# Side-chain chemistry at a nanobody interface with a DUF2750 protein

The site considered here, on a bacterial DUF2750 domain-containing protein, mixes charged side chains, hydrophobic patches and exposed loop backbone. A binder must cover the nonpolar surface while supplying partners for the polar groups it removes from water.

Target sequence: MSQSGSQAAAFFREVRQSRVVWLVRDNDGMPTHLSADDTRSLPFWSTSARAQRAAKIWGHGLRVESMPLETWRDRELPDYARDGLKIGINWSGSRLVGWDFTPLEVLNRLAAAD

Starting nanobody sequence: EVQLLESGGGEVQPGGSLRLSCAASGFTVGSSEMSWYRQAPGKQREWVSTIYPSGNTFYAESVKGRFTISRDNAKNTLYLQMSSLRAEDTAVYYCAKEPFVKPSSGSGGRGYAYWGQGTLVTVKP

Computed backbone of the complex, before any changes:
Amino acid sequence: MSQSGSQAAAFFREVRQSRVVWLVRDNDGMPTHLSADDTRSLPFWSTSARAQRAAKIWGHGLRVESMPLETWRDRELPDYARDGLKIGINWSGSRLVGWDFTPLEVLNRLAAAD
Amino acid sequence: EVQLLESGGGEVQPGGSLRLSCAASGFTVGSSEMSWYRQAPGKQREWVSTIYPSGNTFYAESVKGRFTISRDNAKNTLYLQMSSLRAEDTAVYYCAKEPFVKPSSGSGGRGYAYWGQGTLVTVKP
């Protein structure tokens, strides 16, 4: 399993325990990466420390914020699905890369542990 | 209005060099995540290089060591210096501003990626 794949697996374990999802943003929102099919991926992190490392790589005054897992799962993910967005999970490394999931895949992964 | 205009493409021999430029207006290049992408005929668009507001730069493995992304903030212009060009580098090259996207307090007003029209690089055999 690649480094980014093991960090994606850690996401689901960690957020189930903490009940919190982390993001980075400024007043314009969250940074994103584009896939070849014009699909945007929004990144999220399972811990504050992971999010802080990512914000440092961007280097443009991003702040680290959190939201409850239930809010992310029940409100944010369905909204992202409607907008055709993907979810980046624990992006790390030199370019901030990692696994991208559809919101439905994330919901299924969250539900599968129950 | 955000606009991106690529230039500097052309025909070169293998091992040659080109410098691509991307003149930007409607936003500040130096405070944006800026990328180069390329698309060869019949292939999917491929990420080439990114520069972050921090000045950190990153490259696809296929171009690492041969291409250099840079910017001139006074001219609001992004560059891609290409060296040791190969036939597989033949593609239309696109400059892109990577968007920030707000959390879902409504779908309106979300940021979009902005692309130039592209500039063709042809590496002849």

All structures and outcomes below are predicted, and none has been measured. Each step mutates the nanobody and is compared with the working design, the best variant so far. Numbering is sequential along each chain, and residues belong to the binder unless assigned to the target.

## 1. Positions 99 and 100

Proline 99 to tyrosine and phenylalanine 100 to leucine, both in CDR3, send computed binding sharply down. Pro99 originally hydrogen-bonds through its backbone to target Thr32 and rests against target Arg40, while Phe100 covers the target loop around Gly29. The variant cannot be placed reliably, and the two effects cannot be separated.

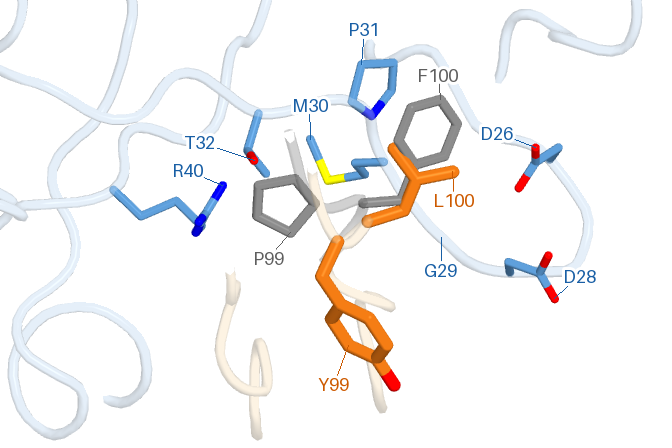
Proline 99 to tyrosine and phenylalanine 100 to leucine (old side chains gray, new orange), with target residues including Met30, Thr32 and Arg40 in blue. Throughout, dashed lines are the polar contacts of just the one model drawn; the discussion ignores those that don't recur across predictions.

## 2. Positions 58 and 99

Phenylalanine 58 to proline, with proline 99 to tyrosine, comes out far behind in the prediction. Phe58, in CDR2, lies against target Ile57, Ser94 and Arg95. No dependable complex emerges, and suspicion falls on Tyr99, shared with the previous step.

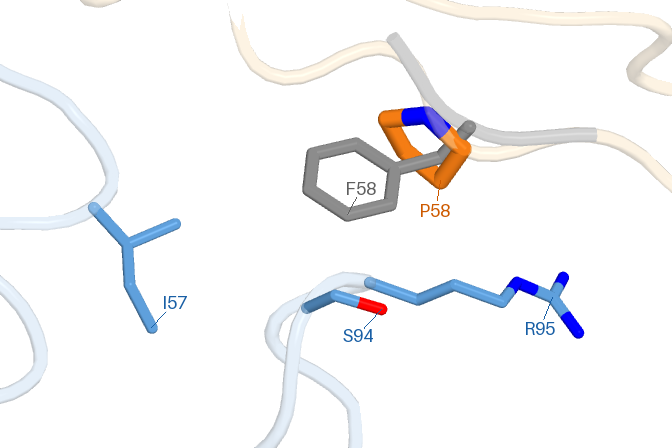
Phenylalanine 58 to proline, beside target Ile57, Ser94 and Arg95.

## 3. Positions 33 and 107

With glutamate 33 to glycine and serine 107 to arginine, predicted affinity is lower. Glu33, in CDR1, hydrogen-bonds to target His33 and Trp58, whereas Ser107, in CDR3, only grazes target Asp83. Losing the carboxylate seems the likelier cost, although the variant's placement is uncertain.

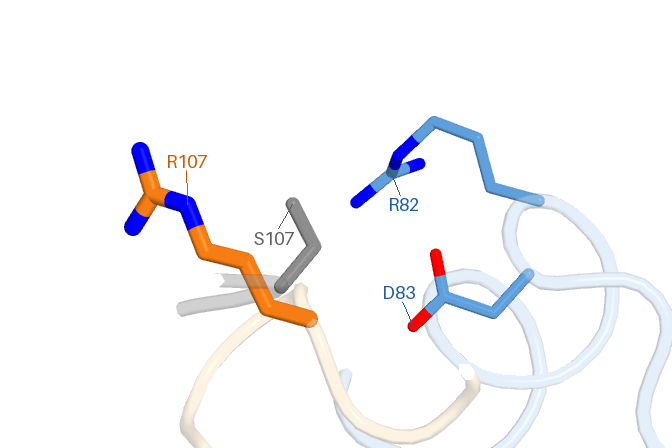
Serine 107 to arginine, near target Arg82 and Asp83.

## 4. Position 103

On mutating proline 103 to valine, computed binding goes down. This CDR3 proline sits against target Arg25 and Met30. Valine is also nonpolar but lacks the ring that restrains the backbone, so loop shape may be at stake; no reliable structure confirms this.

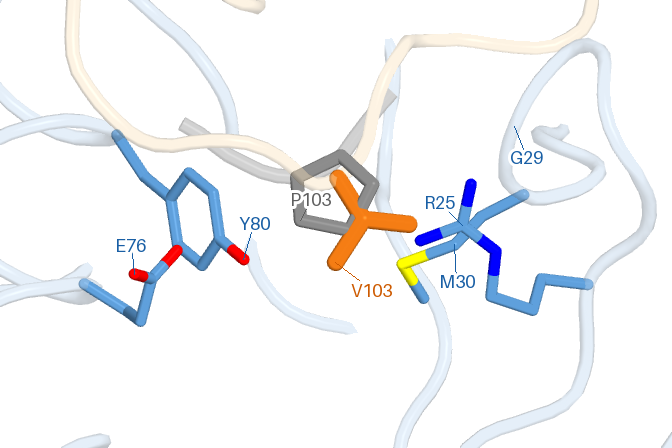
Proline 103 to valine, with target Arg25, Met30 and Tyr80.

## 5. Position 99

Proline 99 to serine alone comes out far behind in the prediction, with no trustworthy binding geometry. Serine is small and could in principle keep the backbone bonds to target Thr32. The result suggests that proline's rigidity, or its fit against target Arg40, is what matters.

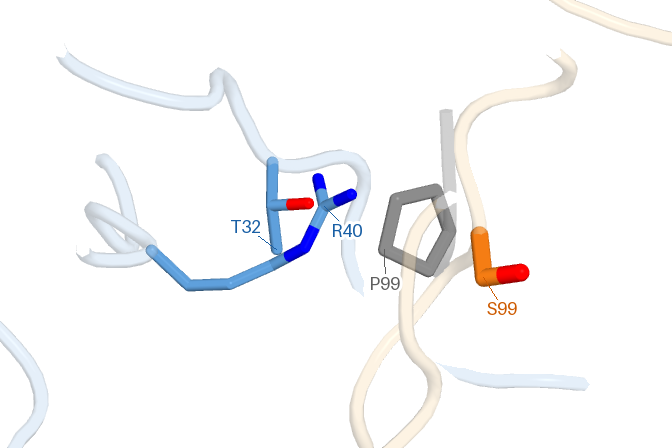
Proline 99 to serine, beside target Thr32 and Arg40.

## 6. Position 101

With valine 101 to isoleucine, computed binding goes up, and the mutation enters the working design. This CDR3 residue keeps its backbone bond to target Met30 and its contacts with target Thr32 and Leu42, and now reaches target Leu85. The extra carbon probably fills hydrophobic space, outweighing the loss of hydrogen bonds from Glu33 and Tyr52 to target His33.

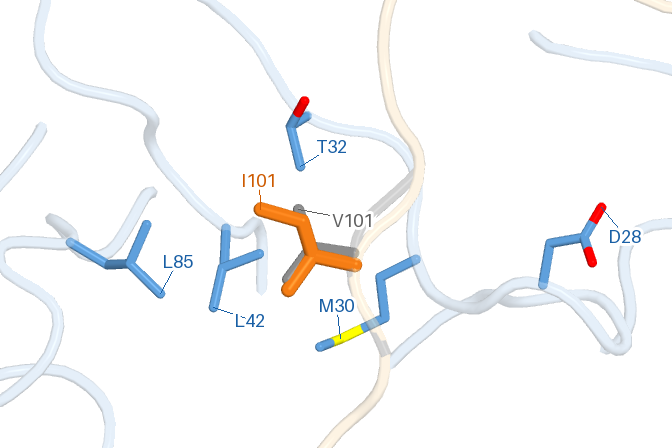
Valine 101 to isoleucine, among target Met30, Thr32, Leu42 and Leu85.

## 7. Position 105

Serine 105 to glutamate leaves predicted affinity about level and is not retained. Neither side chain at this CDR3 position engages the target consistently, so the charge presumably faces solvent. Nearby, Pro103 gains contact with target Tyr80, while Ser104 loses its backbone bond to target Glu76.

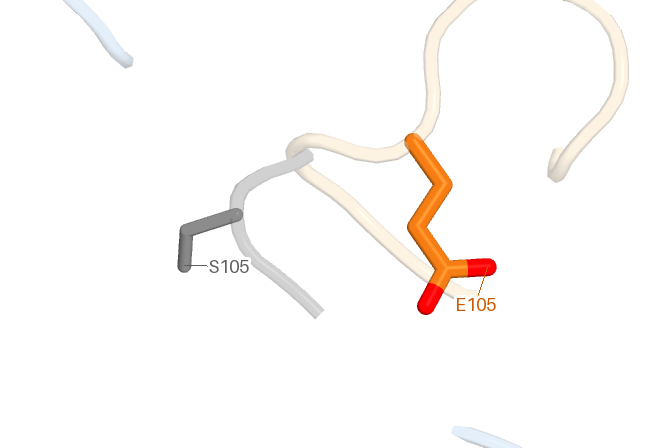
Serine 105 to glutamate, with the earlier binder overlaid on the new pose and no target residue close enough to draw.

## 8. Positions 58 and 104

Phenylalanine 58 to proline, with serine 104 to threonine, comes out ahead in the prediction, and both are kept. Pro58 still meets target Ser94 and Arg95 but leaves target Ile57. Thr104, in CDR3, merely brushes target Glu76 and Asp79. These local contacts hardly explain the gain, though hydrogen bonds form from Glu33 to target His33 and from Pro99 to target Thr32. Neither mutation can take sole credit.

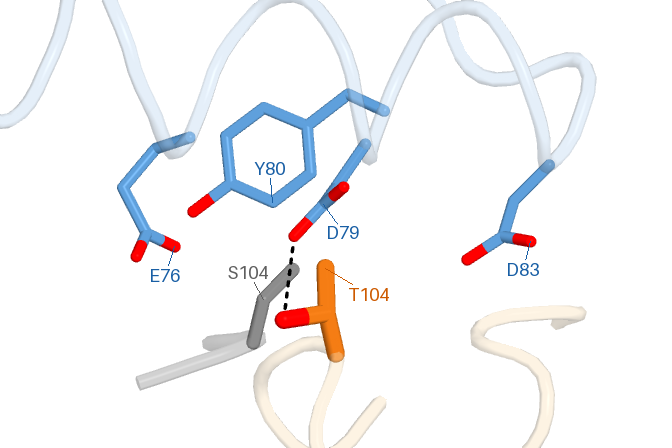
Serine 104 to threonine, near target Glu76, Asp79, Tyr80 and Asp83.

## 9. Positions 99 and 113

After proline 99 to alanine and alanine 113 to valine, predicted affinity is lower. Ala99 preserves the backbone bonds to target Thr32 but no longer touches target Arg40, which also loses its salt bridge with binder Glu98. Val113, in CDR3, picks up target Leu34. One reading is that the proline ring holds the arginine in place for charge pairing.

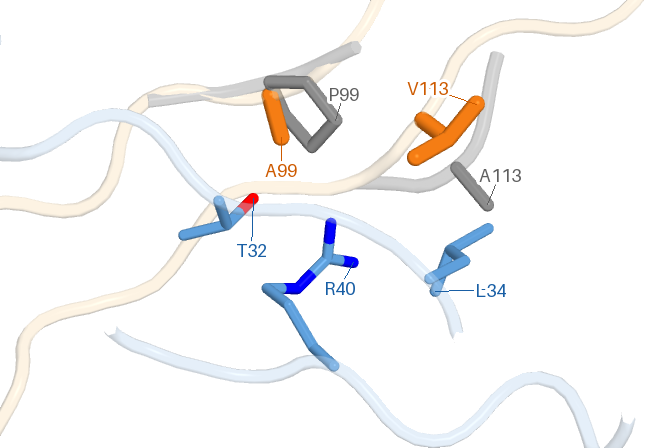
Proline 99 to alanine and alanine 113 to valine, with target Thr32, Leu34 and Arg40.

## 10. Positions 33 and 100

Glutamate 33 to methionine and phenylalanine 100 to tryptophan take computed binding far down, leaving no credible complex. Methionine cannot reproduce the carboxylate's hydrogen bonds to target His33 and Trp58, and tryptophan may be too large for the target loop around Gly29. Either could be responsible.

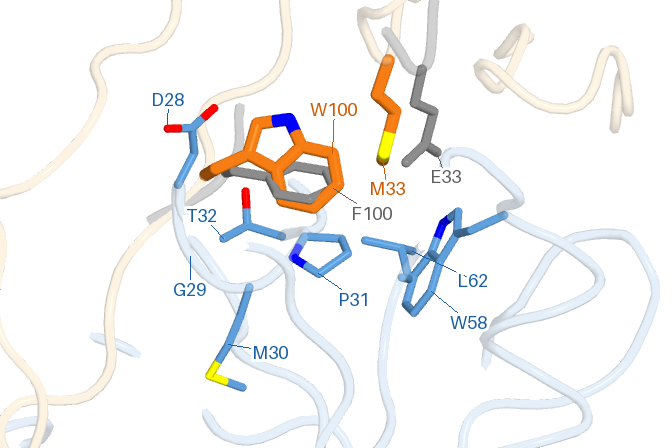
Glutamate 33 to methionine and phenylalanine 100 to tryptophan, with target Gly29, Pro31, Trp58 and Leu62.

## 11. Position 54

For serine 54 to tyrosine, predicted affinity is much lower. This CDR2 serine hydrogen-bonds to the backbone of target Ile57 and Trp58. So close an approach probably leaves no room for an aromatic ring, although the variant's own geometry is unresolved.

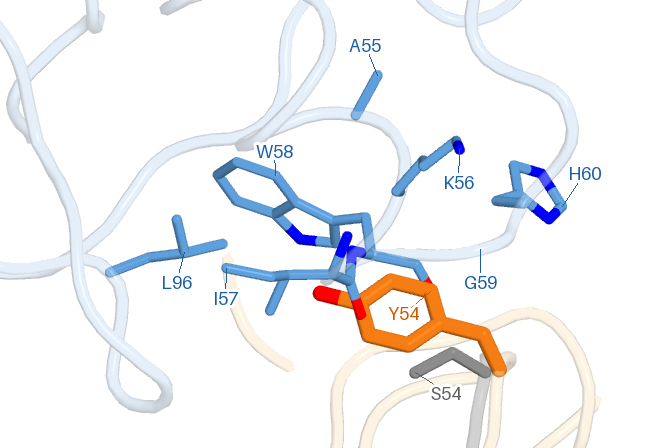
Serine 54 to tyrosine, overlaid on the earlier design's pose near target Ile57, Trp58 and Gly59.

## 12. Positions 53 and 113

Proline 53 to phenylalanine, with alanine 113 to aspartate, comes out far behind in the prediction. In CDR2, Phe53 keeps target Trp58 but exchanges target His60 for Leu96, while Asp113 finds no lasting partner. The nanobody shifts, gaining hydrogen bonds to the backbone of target Leu34 but separating framework Arg45 from target Asp38 and framework Trp47 from target Arg95. Bulk at position 53 plausibly drives this displacement.

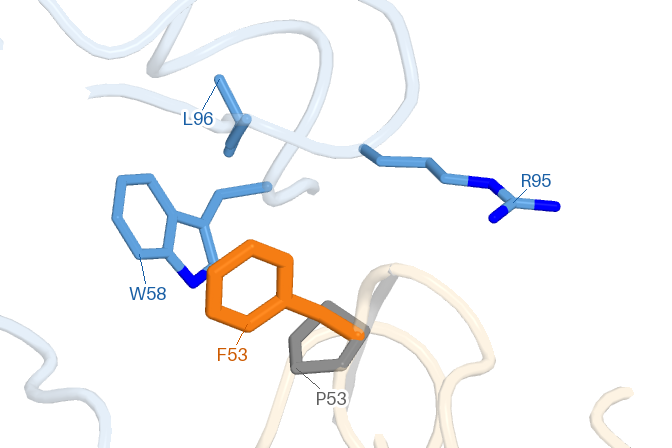
Proline 53 to phenylalanine, with the earlier binder overlaid on the new pose beside target Trp58, Arg95 and Leu96.

## 13. Positions 56 and 104

With asparagine 56 to valine and threonine 104 to glycine, predicted affinity is higher, and both join the working design. In CDR2, Val56 trades a hydrogen bond to the backbone of target Ile57 for packing against target Ile57 and Ser94. Gly104 makes a backbone hydrogen bond to target Asp83, perhaps through its conformational freedom, and Pro103 reaches target Leu42. Either mutation, or both, may contribute.

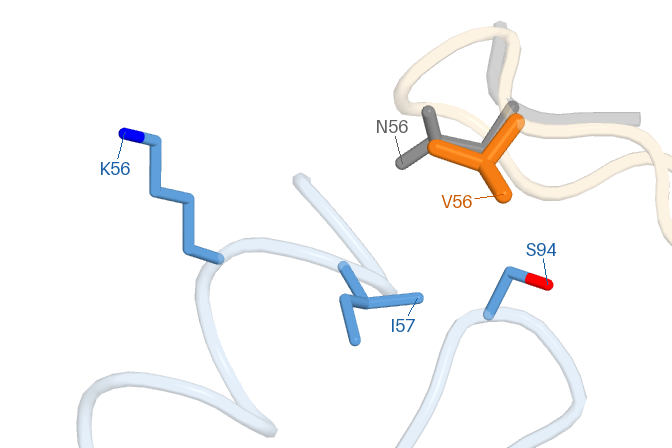
Asparagine 56 to valine, beside target Lys56, Ile57 and Ser94.

## 14. Position 53

On changing proline 53 to isoleucine, computed binding goes steeply down. Contact with target His60 gives way to a backbone bond with target Trp58. Meanwhile Tyr52, Pro99 and Gly104 lose hydrogen bonds to target Arg95, Thr32 and Asp83, respectively, suggesting that the branched side chain disturbs the seating of both CDR2 and CDR3.

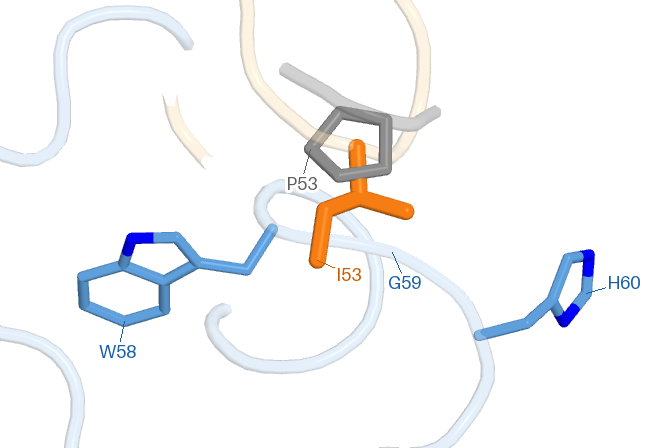
Proline 53 to isoleucine, near target Trp58, Gly59 and His60.

## 15. Positions 52 and 102

Tyrosine 52 to isoleucine and lysine 102 to tryptophan together come out far behind in the prediction. Tyr52 lies against target Ile57, Trp58 and Leu96 and bonds to the backbone of target Arg95. Lys102 bonds to the backbone of target Asn27 and touches target Asp28. Losing either the phenol or the charge beside an acidic loop could be costly, but no reliable model distinguishes them.

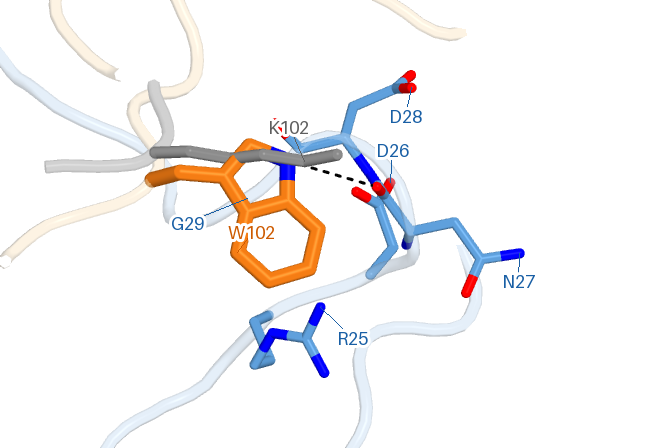
Lysine 102 to tryptophan, beside the target segment from Arg25 to Gly29.

## 16. Position 53

Proline 53 to glycine leaves computed binding essentially unchanged, so proline stays. Like isoleucine, glycine replaces contact with target His60 by a backbone bond to target Trp58, and here Ser54 also settles against target Ile57. The contrast suggests that small size matters more at this position than the proline ring does.

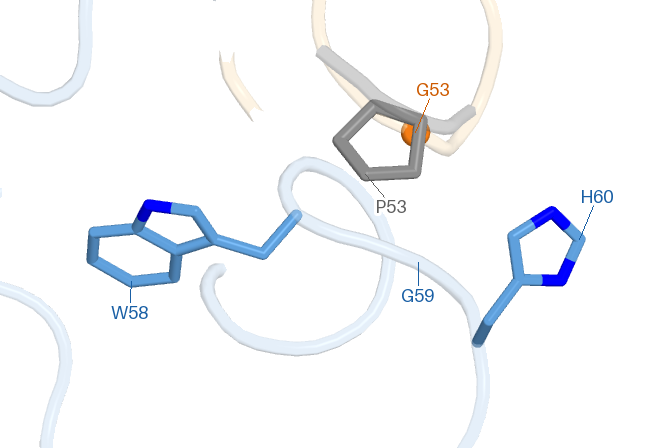
Proline 53 to glycine, near target Trp58, Gly59 and His60.

## 17. Positions 100 and 101

With phenylalanine 100 to isoleucine and isoleucine 101 to tryptophan, predicted affinity is far lower. Ile100 no longer reaches target Asp26 or Leu62. Trp101 gains target Tyr80 but leaves target Thr32, while Pro103 loses target Leu42 and Tyr80, and the salt bridge from Glu98 to target Arg40 breaks. The pair may underfill one site and crowd the next.

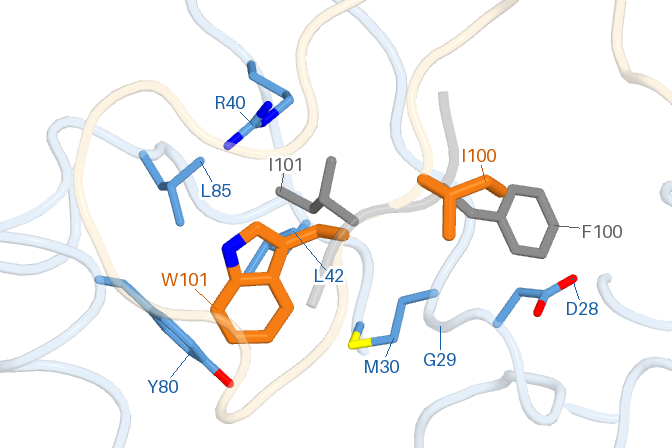
Phenylalanine 100 to isoleucine and isoleucine 101 to tryptophan, with target Met30, Arg40, Leu42 and Tyr80.

## 18. Position 58

Proline 58 to tyrosine sends computed binding far down. Both residues meet target Ser94 and Arg95, and the loss of contact between Val56 and target Ser94 scarcely explains so large a change. Together with step 8, the result hints that proline suits this position better than an aromatic ring.

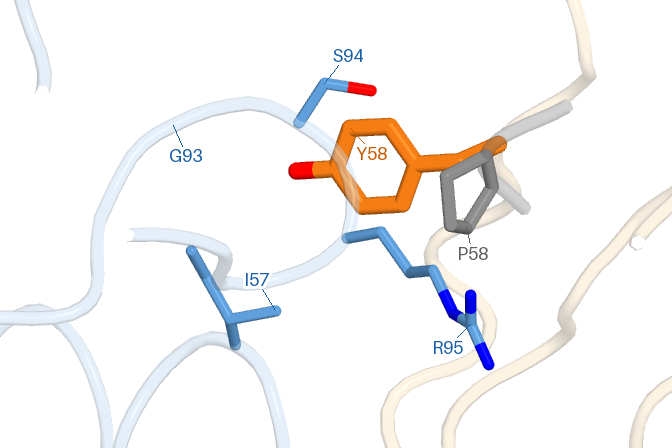
Proline 58 to tyrosine, beside target Ile57, Ser94 and Arg95.

## What the target asks of a binder

The design from step 13 is the best of the series and comes out far ahead of the start in the prediction, with moderate confidence in its modelled interface. Its net mutations are asparagine 56 to valine, phenylalanine 58 to proline, valine 101 to isoleucine and serine 104 to glycine.

Final sequence: EVQLLESGGGEVQPGGSLRLSCAASGFTVGSSEMSWYRQAPGKQREWVSTIYPSGVTPYAESVKGRFTISRDNAKNTLYLQMSSLRAEDTAVYYCAKEPFIKPGSGSGGRGYAYWGQGTLVTVKP

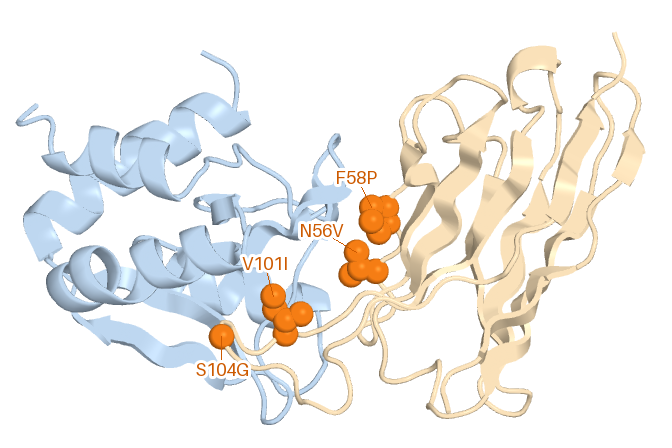
The final complex, with the target pale blue, the binder pale orange and side chains that differ from the start as orange spheres.

In CDR3, the predictions favor a shaped loop that pairs with the target backbone at Met30 and Thr32. Glu98 and Pro99 engage target Arg40, Phe100 covers the loop around target Gly29, and Ile101 reaches target Leu42 and Leu85. Proline is preferred at 103, and glycine suits 104, though it is tested only alongside Val56. Lys102 and Arg110 supply positive charge beside target Asp28.

Around target Ile57 and Trp58, the predictions favor aromatic Tyr52 followed by compact residues: proline or glycine at 53, serine at 54, valine at 56 and proline at 58. Glu33 provides hydrogen bonds, while framework Arg45, Trp47 and Trp115 meet target Asp38, Arg95 and Leu34, respectively.

The clearest changes to avoid are added bulk at 53, 54 or 58 and loss of proline at 99 or 103. Replacing Glu33, Tyr52, Phe100 or Lys102, or placing tryptophan at 101, also appears unfavorable, although that evidence comes only from paired mutations.